Engineer: The target is an MGMT family protein, with this sequence: MSDFAGRVYDLLLKVPEGKVTTYKVLAEMLGTKAYRAVGQVLKRNPDAPKVPCHRVVNSDGRLGGFMGERDGEAIEKKINLLRKEGVVVKDGQVMRFEKLLWKGEEKE

The starting minibinder is: NLLKRLRELDDRADEITEELFDIIEQLPPDDPARQRLDQIWQQVLNVFEALIEERAEAKRAEQ

Predicted starting complex, target first:
């Protein structure tokens, strides 16, 4: 596992339950605009959901894939994980996205 | 300038990771090339880490 991947996972561990973040926020907090590489690293997450890649969505609040899949089964798993944390998803969109967006200001 | 050129390298490396990752994901799980290409993908990821450090250095030099 590269140092880059490790930094992505360490950052994810700081995203609180009940919040979401984005590929863009993660990359920019690391000092890069390598959004595709961040997405690839999330697909290779060795310890989901303990390392909470399900909390990562697109910058407009829409769900991306989950664990390398974009089919209905994978997306349902992501929705279920988020729902258990109090995050509502409707029609592929995180509800109250602006309120729930974590930008590195809060822990827990 | 240096920061701009380093940013442009970031973009090129990200394009390489996208193509490389796509190649890897299309191979059968037991293809021996999969493991070898994955090691290359990991090395390209290390390029991002190195460029992050170089951009941080360049910013410090400007101050």
């Amino acid at each position: 596992m590269s140092d880059f991947a490790g930094r992505v996972y360490d950052l994810l561990l700081k995203v609180p339950e009940g919040k979401v973040t984005t590929y863009k926020v993660l990359a920019e907090m690391l000092g890069t605009k390598a959004y595709r590489a961040v997405g690839q690293v999330l697909k290779r997450n060795p310890d989901a959901p303990k390392v909470p890649c399900h909390r990562v969505v697109n910058s407009d609040g829409r769900l991306g894939g989950f664990m390398g899949e974009r089919d209905g089964e994978a997306i349902e798993k992501k929705i279920n994980l988020l729902r258990k944390e109090g995050v509502v998803v409707k029609d592929g969109q995180v509800m109250r996205f602006e309120k729930l967006l974590w930008k590195g200001e809060e822990k827990e | 300038n240096l920061l701009k050129r380093l940013r442009e390298l970031d973009d090129r490396a990200d394009e390489i990771t996208e193509e490389l990752f796509d190649i890897i994901e299309q191979l059968p799980p037991d293809d021996p090339a999969r493991q070898r290409l994955d090691q290359i993908w990991q090395q390209v990821l290390n390029v991002f880490e190195a460029l992050i450090e170089e951009r941080a250095e360049a910013k410090r030099a400007e101050q």

Analyst: All the structures and binding effects here come from computation, not measurement.

Engineer: The first candidate is E18R. The binder's E18 lies against the target's R36 and forms a salt bridge with it. Would this improve our hit?

Analyst: No, the prediction is a major setback, with no reliable bound structure. Reversing the charge probably turns attraction to R36 into repulsion. The starting design remains the template.

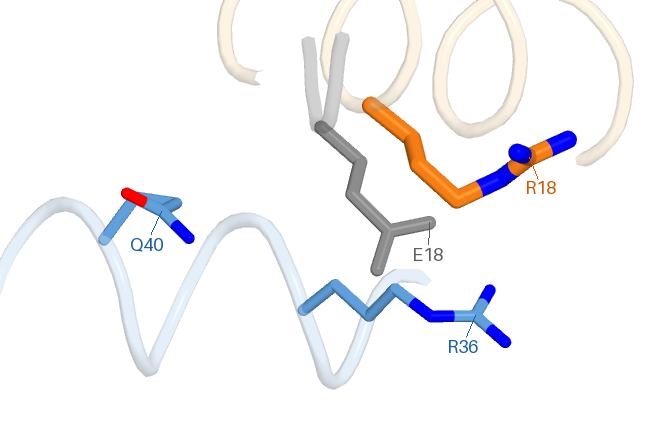
E18R near the target's R36 and Q40, with the old side chain gray, the new one orange and target residues blue. In every panel, a dashed line is a polar contact in that particular model; some don't hold up in repeat predictions, and the text doesn't count them.

Engineer: What would you expect from R7L+D10W+E15S? The binder's R7 has no consistent contact, D10 hydrogen-bonds to the target's T32 and K33 backbone, and E15 grazes the target's R36.

Analyst: Expect weaker binding, so the template stays. The complex cannot be placed confidently. Bulky tryptophan is unlikely to reproduce D10's bonds to that loop, though no substitution is tested separately.

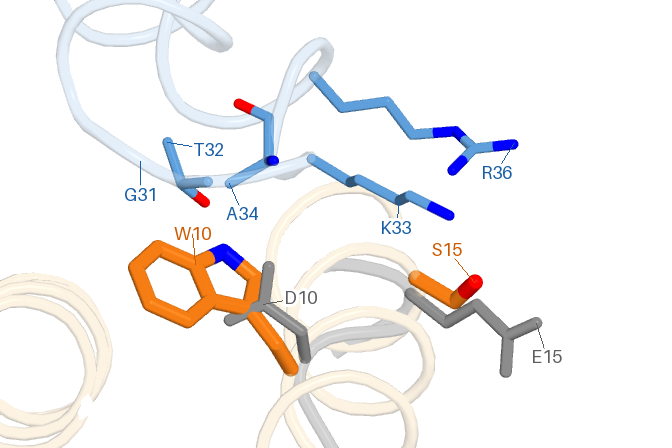
D10W and E15S beside target residues G31 to A34 and R36.

Engineer: The binder's I24 only brushes the target's R44. What happens to affinity with I24S?

Analyst: Predicted affinity holds steady, and the template is unchanged. Serine brushes R44 too. A few contacts from the binder's D14 and T17 drop out, but position 24 itself seems peripheral.

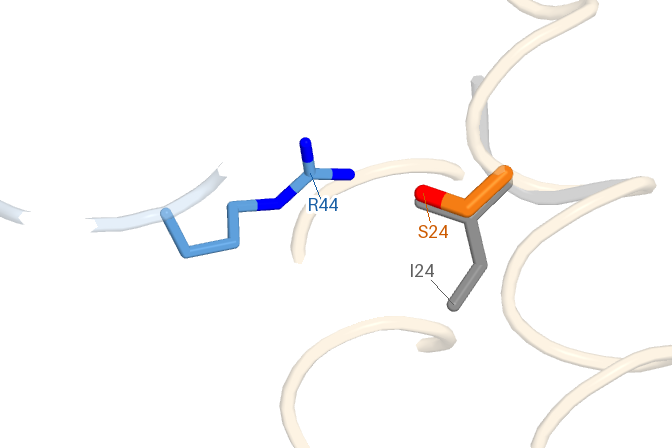
I24S near the target's R44.

Engineer: The binder's E49 rests on the target's D3 and R7, with a salt bridge to the latter. Is E49L favourable or unfavourable?

Analyst: Favourable in the model, and it becomes the template. Leucine still touches D3 and R7 and adds the target's F4, whose backbone gains a hydrogen bond from the binder's N46. Removing a negative charge beside D3 may outweigh the lost salt bridge.

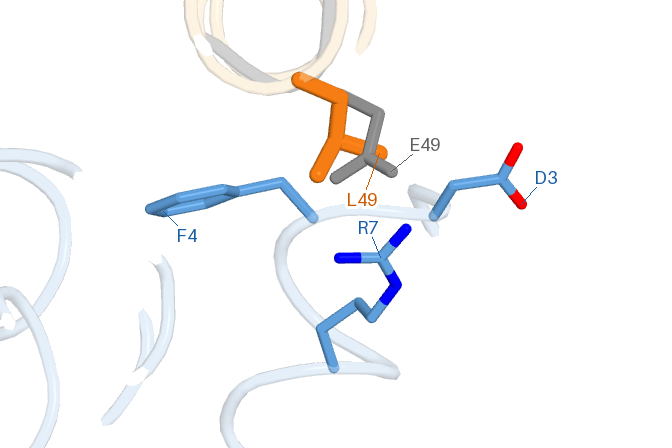
E49L with the target's D3, F4 and R7.

Engineer: Is D14L+I24T+N46H bad news? The binder's D14 touches the target's A34, pairs with R36 and bonds to the A37 backbone. I24 skims the target's R44, and N46 bonds to the backbone of its D3 and F4.

Analyst: Yes, very bad news for predicted binding, and it is dropped. No dependable pose emerges. I suspect D14L, since leucine can neither pair with arginine nor hydrogen-bond through its side chain, but the others may contribute.

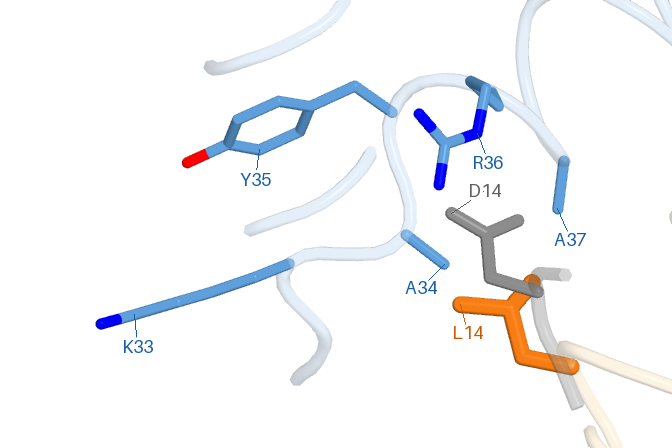
D14L beside target residues K33 to A37.

Engineer: In the template, the binder's T17 lightly touches the target's A37 and Q40. Is T17S an upgrade or a downgrade?

Analyst: Neither; it is computed as a sideways move and is not kept. Serine hydrogen-bonds to Q40, and threonine's extra methyl group appears dispensable.

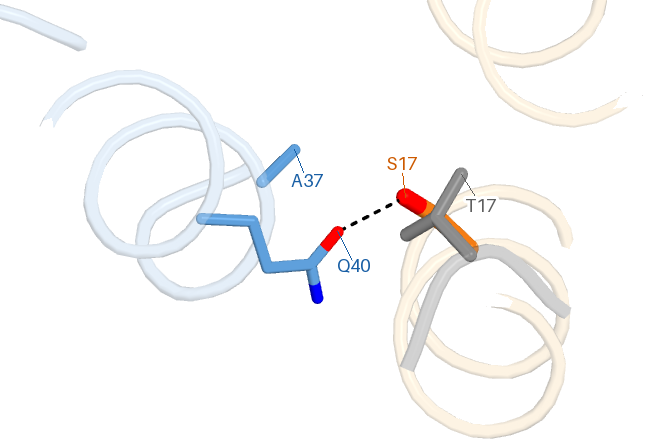
T17S with the target's A37 and Q40.

Engineer: The binder's R55 hydrogen-bonds to the backbone of the target's G31. Would swapping the template for the R55M variant help?

Analyst: Yes, a predicted improvement, giving a new template. Methionine hardly reaches G31, but the binder's D10 gains a bond to the target's K33 backbone, and D14 to the Y35 and R36 backbone. Shedding a positive charge near this basic stretch may let the binder settle, though the local contacts don't explain the gain.

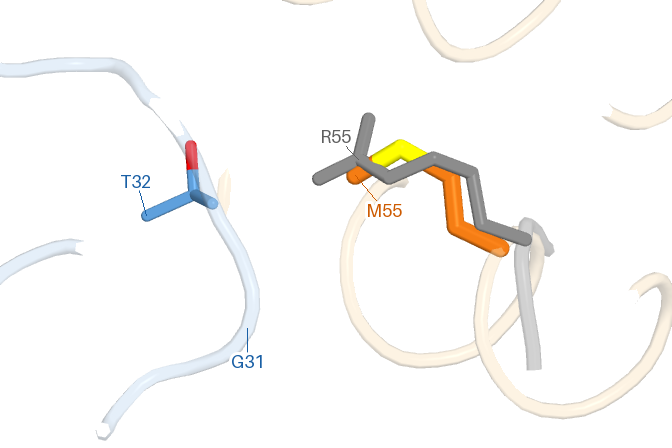
R55M near the target's G31 and T32.

Engineer: The binder's Q39 has no lasting contact with the target. What would you expect from Q39A?

Analyst: Expect roughly unchanged binding, so we keep the template. Alanine makes no contact either, and a few losses elsewhere seem to cost little.

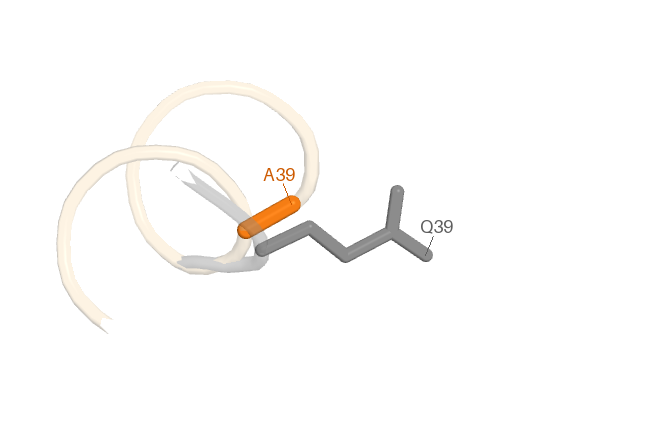
Q39A, with no target residue close enough to be drawn.

Engineer: The binder's L45 nestles against the target's S2, F4 and A37. How does affinity respond to L45Y?

Analyst: Predicted affinity falls sharply, and the substitution is discarded. The model finds no convincing complex. Tyrosine is probably too large for this nonpolar site.

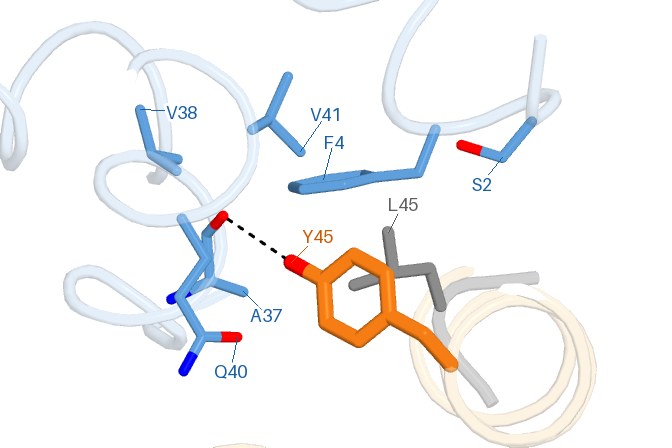
L45Y among the target's S2, F4, A37, V38, Q40 and V41.

Engineer: Next is E18N+N46R+L49Y. The binder's E18 pairs with the target's R36, N46 touches S2 and bonds to the D3 and F4 backbone, and L49 covers the target's D3, F4 and R7. Favourable or unfavourable?

Analyst: Strongly unfavourable by prediction, so the template stands. The binding geometry is uncertain. Losing the charge facing R36 could hurt, as could crowding the target's N-terminus with two large side chains.

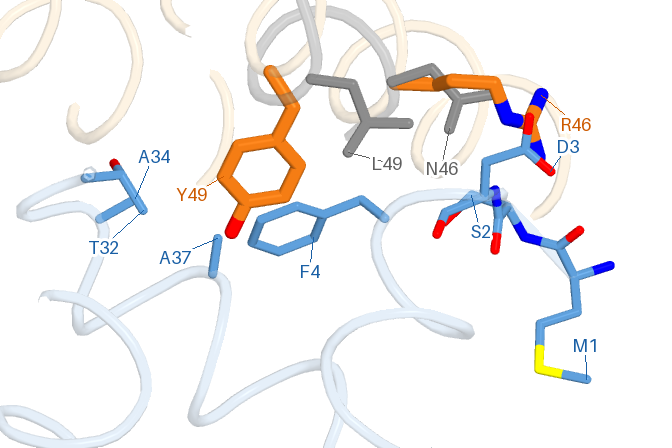
L49Y and N46R, laid onto the earlier design's pose, with the target's M1 to F4, T32, A34 and A37.

Engineer: Is T17S+F48L+L49S bad news? The binder's T17 has a backbone hydrogen bond with the target's Q40. F48 sits on the target's F4, A34 and A37, and L49 on its D3, F4 and R7.

Analyst: No, it's good news in the prediction, and all three enter the template. S17 keeps the Q40 bond, L48 touches F4 and A34, and S49 hydrogen-bonds to D3 and the F4 backbone. The binder's Q42 now bonds to the target's S2 backbone, I52 reaches F4, and E53 forms a salt bridge with the target's R7. T17S alone looked neutral, so smaller side chains at 48 and 49 may seat the second helix better, but their effects cannot be separated.

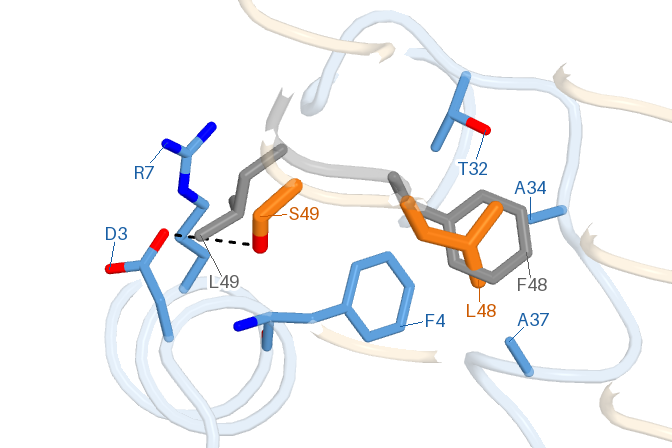
F48L and L49S with the target's D3, F4, R7, T32, A34 and A37.

Engineer: Is D14M+E18D+I24A an upgrade or a downgrade? The binder's D14 touches the target's A34 and bonds to the backbone from Y35 to A37. Both D14 and E18 pair with R36, while I24 grazes R44.

Analyst: A large predicted downgrade, which is not adopted. M14 merely leans on the target's K33 and A34, D18 keeps the R36 salt bridge, and A24 loses contact. The binder's D10 also loses its loop bonds, and W41 its bond to the target's Q40. Losing D14's polar network is the likeliest cause.

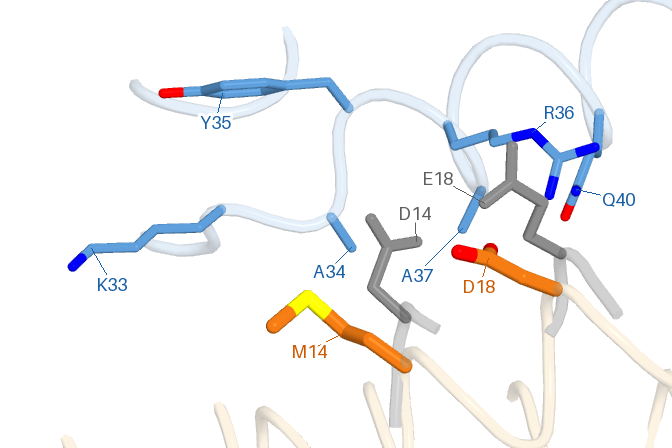
D14M and E18D with the target's K33 to A37 and Q40.

Engineer: The binder's E15 makes only glancing contact with the target's R36. Would E15K improve on the template?

Analyst: No, the model calls it a lateral change, and E15 stays. Lysine is just as marginal, probably too far from R36 for its charge to matter.

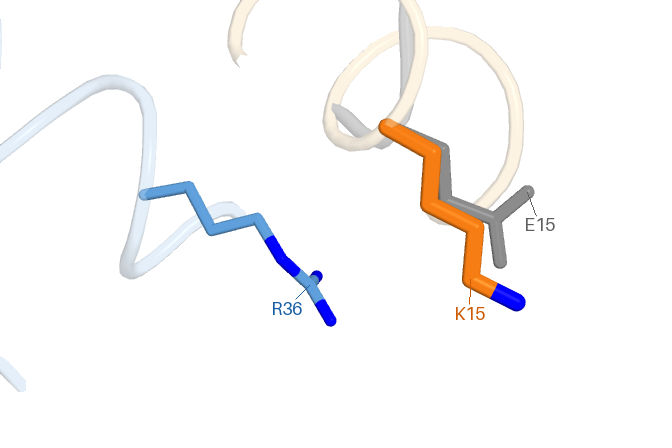
E15K near the target's R36.

Engineer: What would you expect from D14A+E18L+N46L? The binder's D14 holds the target's Y35 to A37 backbone and joins E18 in pairing with R36. N46 now just skims the target's S2 and D3.

Analyst: Expect much weaker binding, so the template remains. No trustworthy pose appears, plausibly because R36 loses both acidic partners at once.

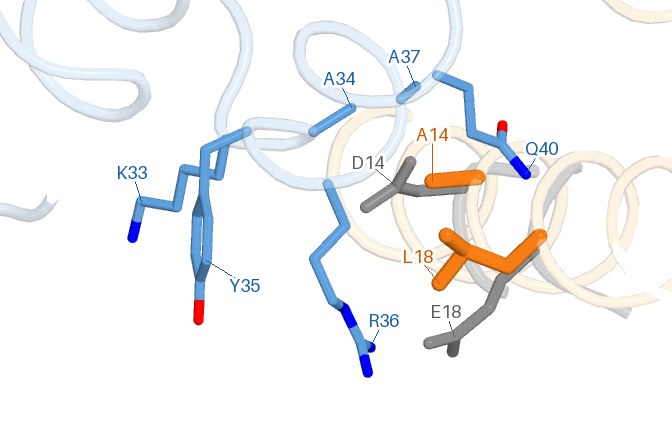
D14A and E18L with the target's K33 to A37 and Q40.

Engineer: The binder's L48 contacts the target's F4 and A34. What does L48M do to affinity?

Analyst: Modelled affinity falls, so leucine stays. Methionine touches A34 and A37 but leaves F4, and the binder's D10 and D14 each lose a bond to the target's backbone. Contact with F4, which both phenylalanine and leucine provide, may be what this position needs.

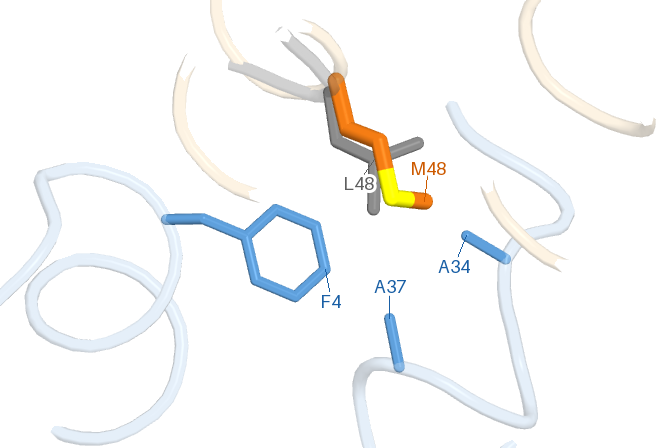
L48M with the target's F4, A34 and A37.

Engineer: The binder's N46 is barely in reach of the target's S2 and D3. Is N46G favourable or unfavourable?

Analyst: Neither; it looks neutral in the prediction and is not carried forward. Glycine makes no stable contact, and the binder's Q42 and S49 lose their bonds to S2 and D3. Those bonds appear expendable.

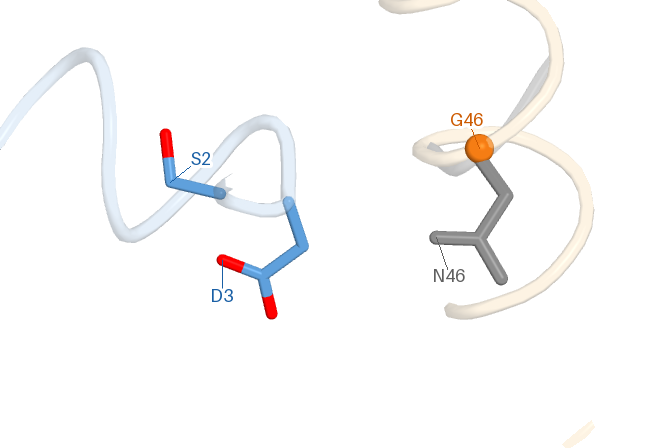
N46G near the target's S2 and D3.

Engineer: Is D11E+E18D+F21L bad news? The binder's D11 brushes the target's R36, E18 pairs with it, and F21 lies across the target's Q40, K43 and R44.

Analyst: Yes, binding is predicted to weaken, and the template holds. E11 loses contact, while D18 keeps its salt bridge and adds a bond to Q40. L21 reaches only Q40, and the binder's E25 loses its salt bridge to R44. The missing aromatic ring is a likely cause, though it is not isolated.

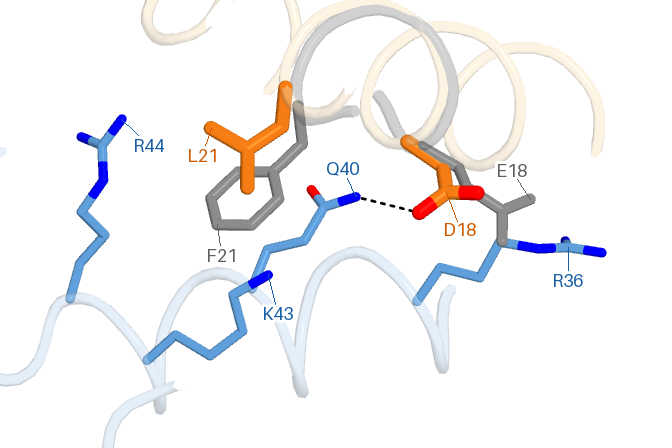
F21L and E18D with the target's R36, Q40, K43 and R44.

Engineer: Which design comes out best?

Analyst: The one carrying T17S+F48L+E49S+R55M relative to the start. It has a confidently modelled interface and is predicted to bind far better: NLLKRLRELDDRADEISEELFDIIEQLPPDDPARQRLDQIWQQVLNVLSALIEEMAEAKRAEQ

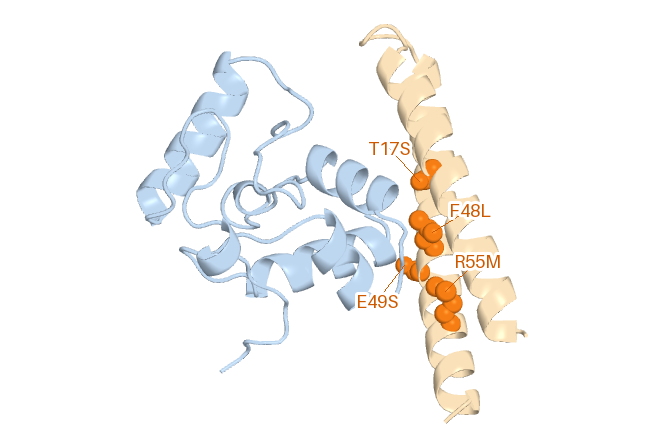
The final complex, with the target pale blue, the binder pale orange and side chains that differ from the start as orange spheres.

Engineer: So what does this target want from a binder?

Analyst: The predictions favour acidic side chains facing its arginines: binder D14 and E18 at R36, E25 and D38 at R44, and E53 at R7. D14 and D10 also hydrogen-bond along the target's stretch from T32 to A37. The binder's aromatic F21 and W41 cover the target's Q40 and R44, while its aliphatic L45, L48 and I52 surround F4. Uncharged residues are favoured at binder positions 49 and 55, and positions 15, 24, 39 and 46 each tolerate the single substitution tried.

The predictions argue against a positive charge at binder position 18, tyrosine at 45 and methionine at 48. Less certainly, because these changes come in combinations, avoid shrinking F21 or replacing D10 or D14 with nonpolar residues.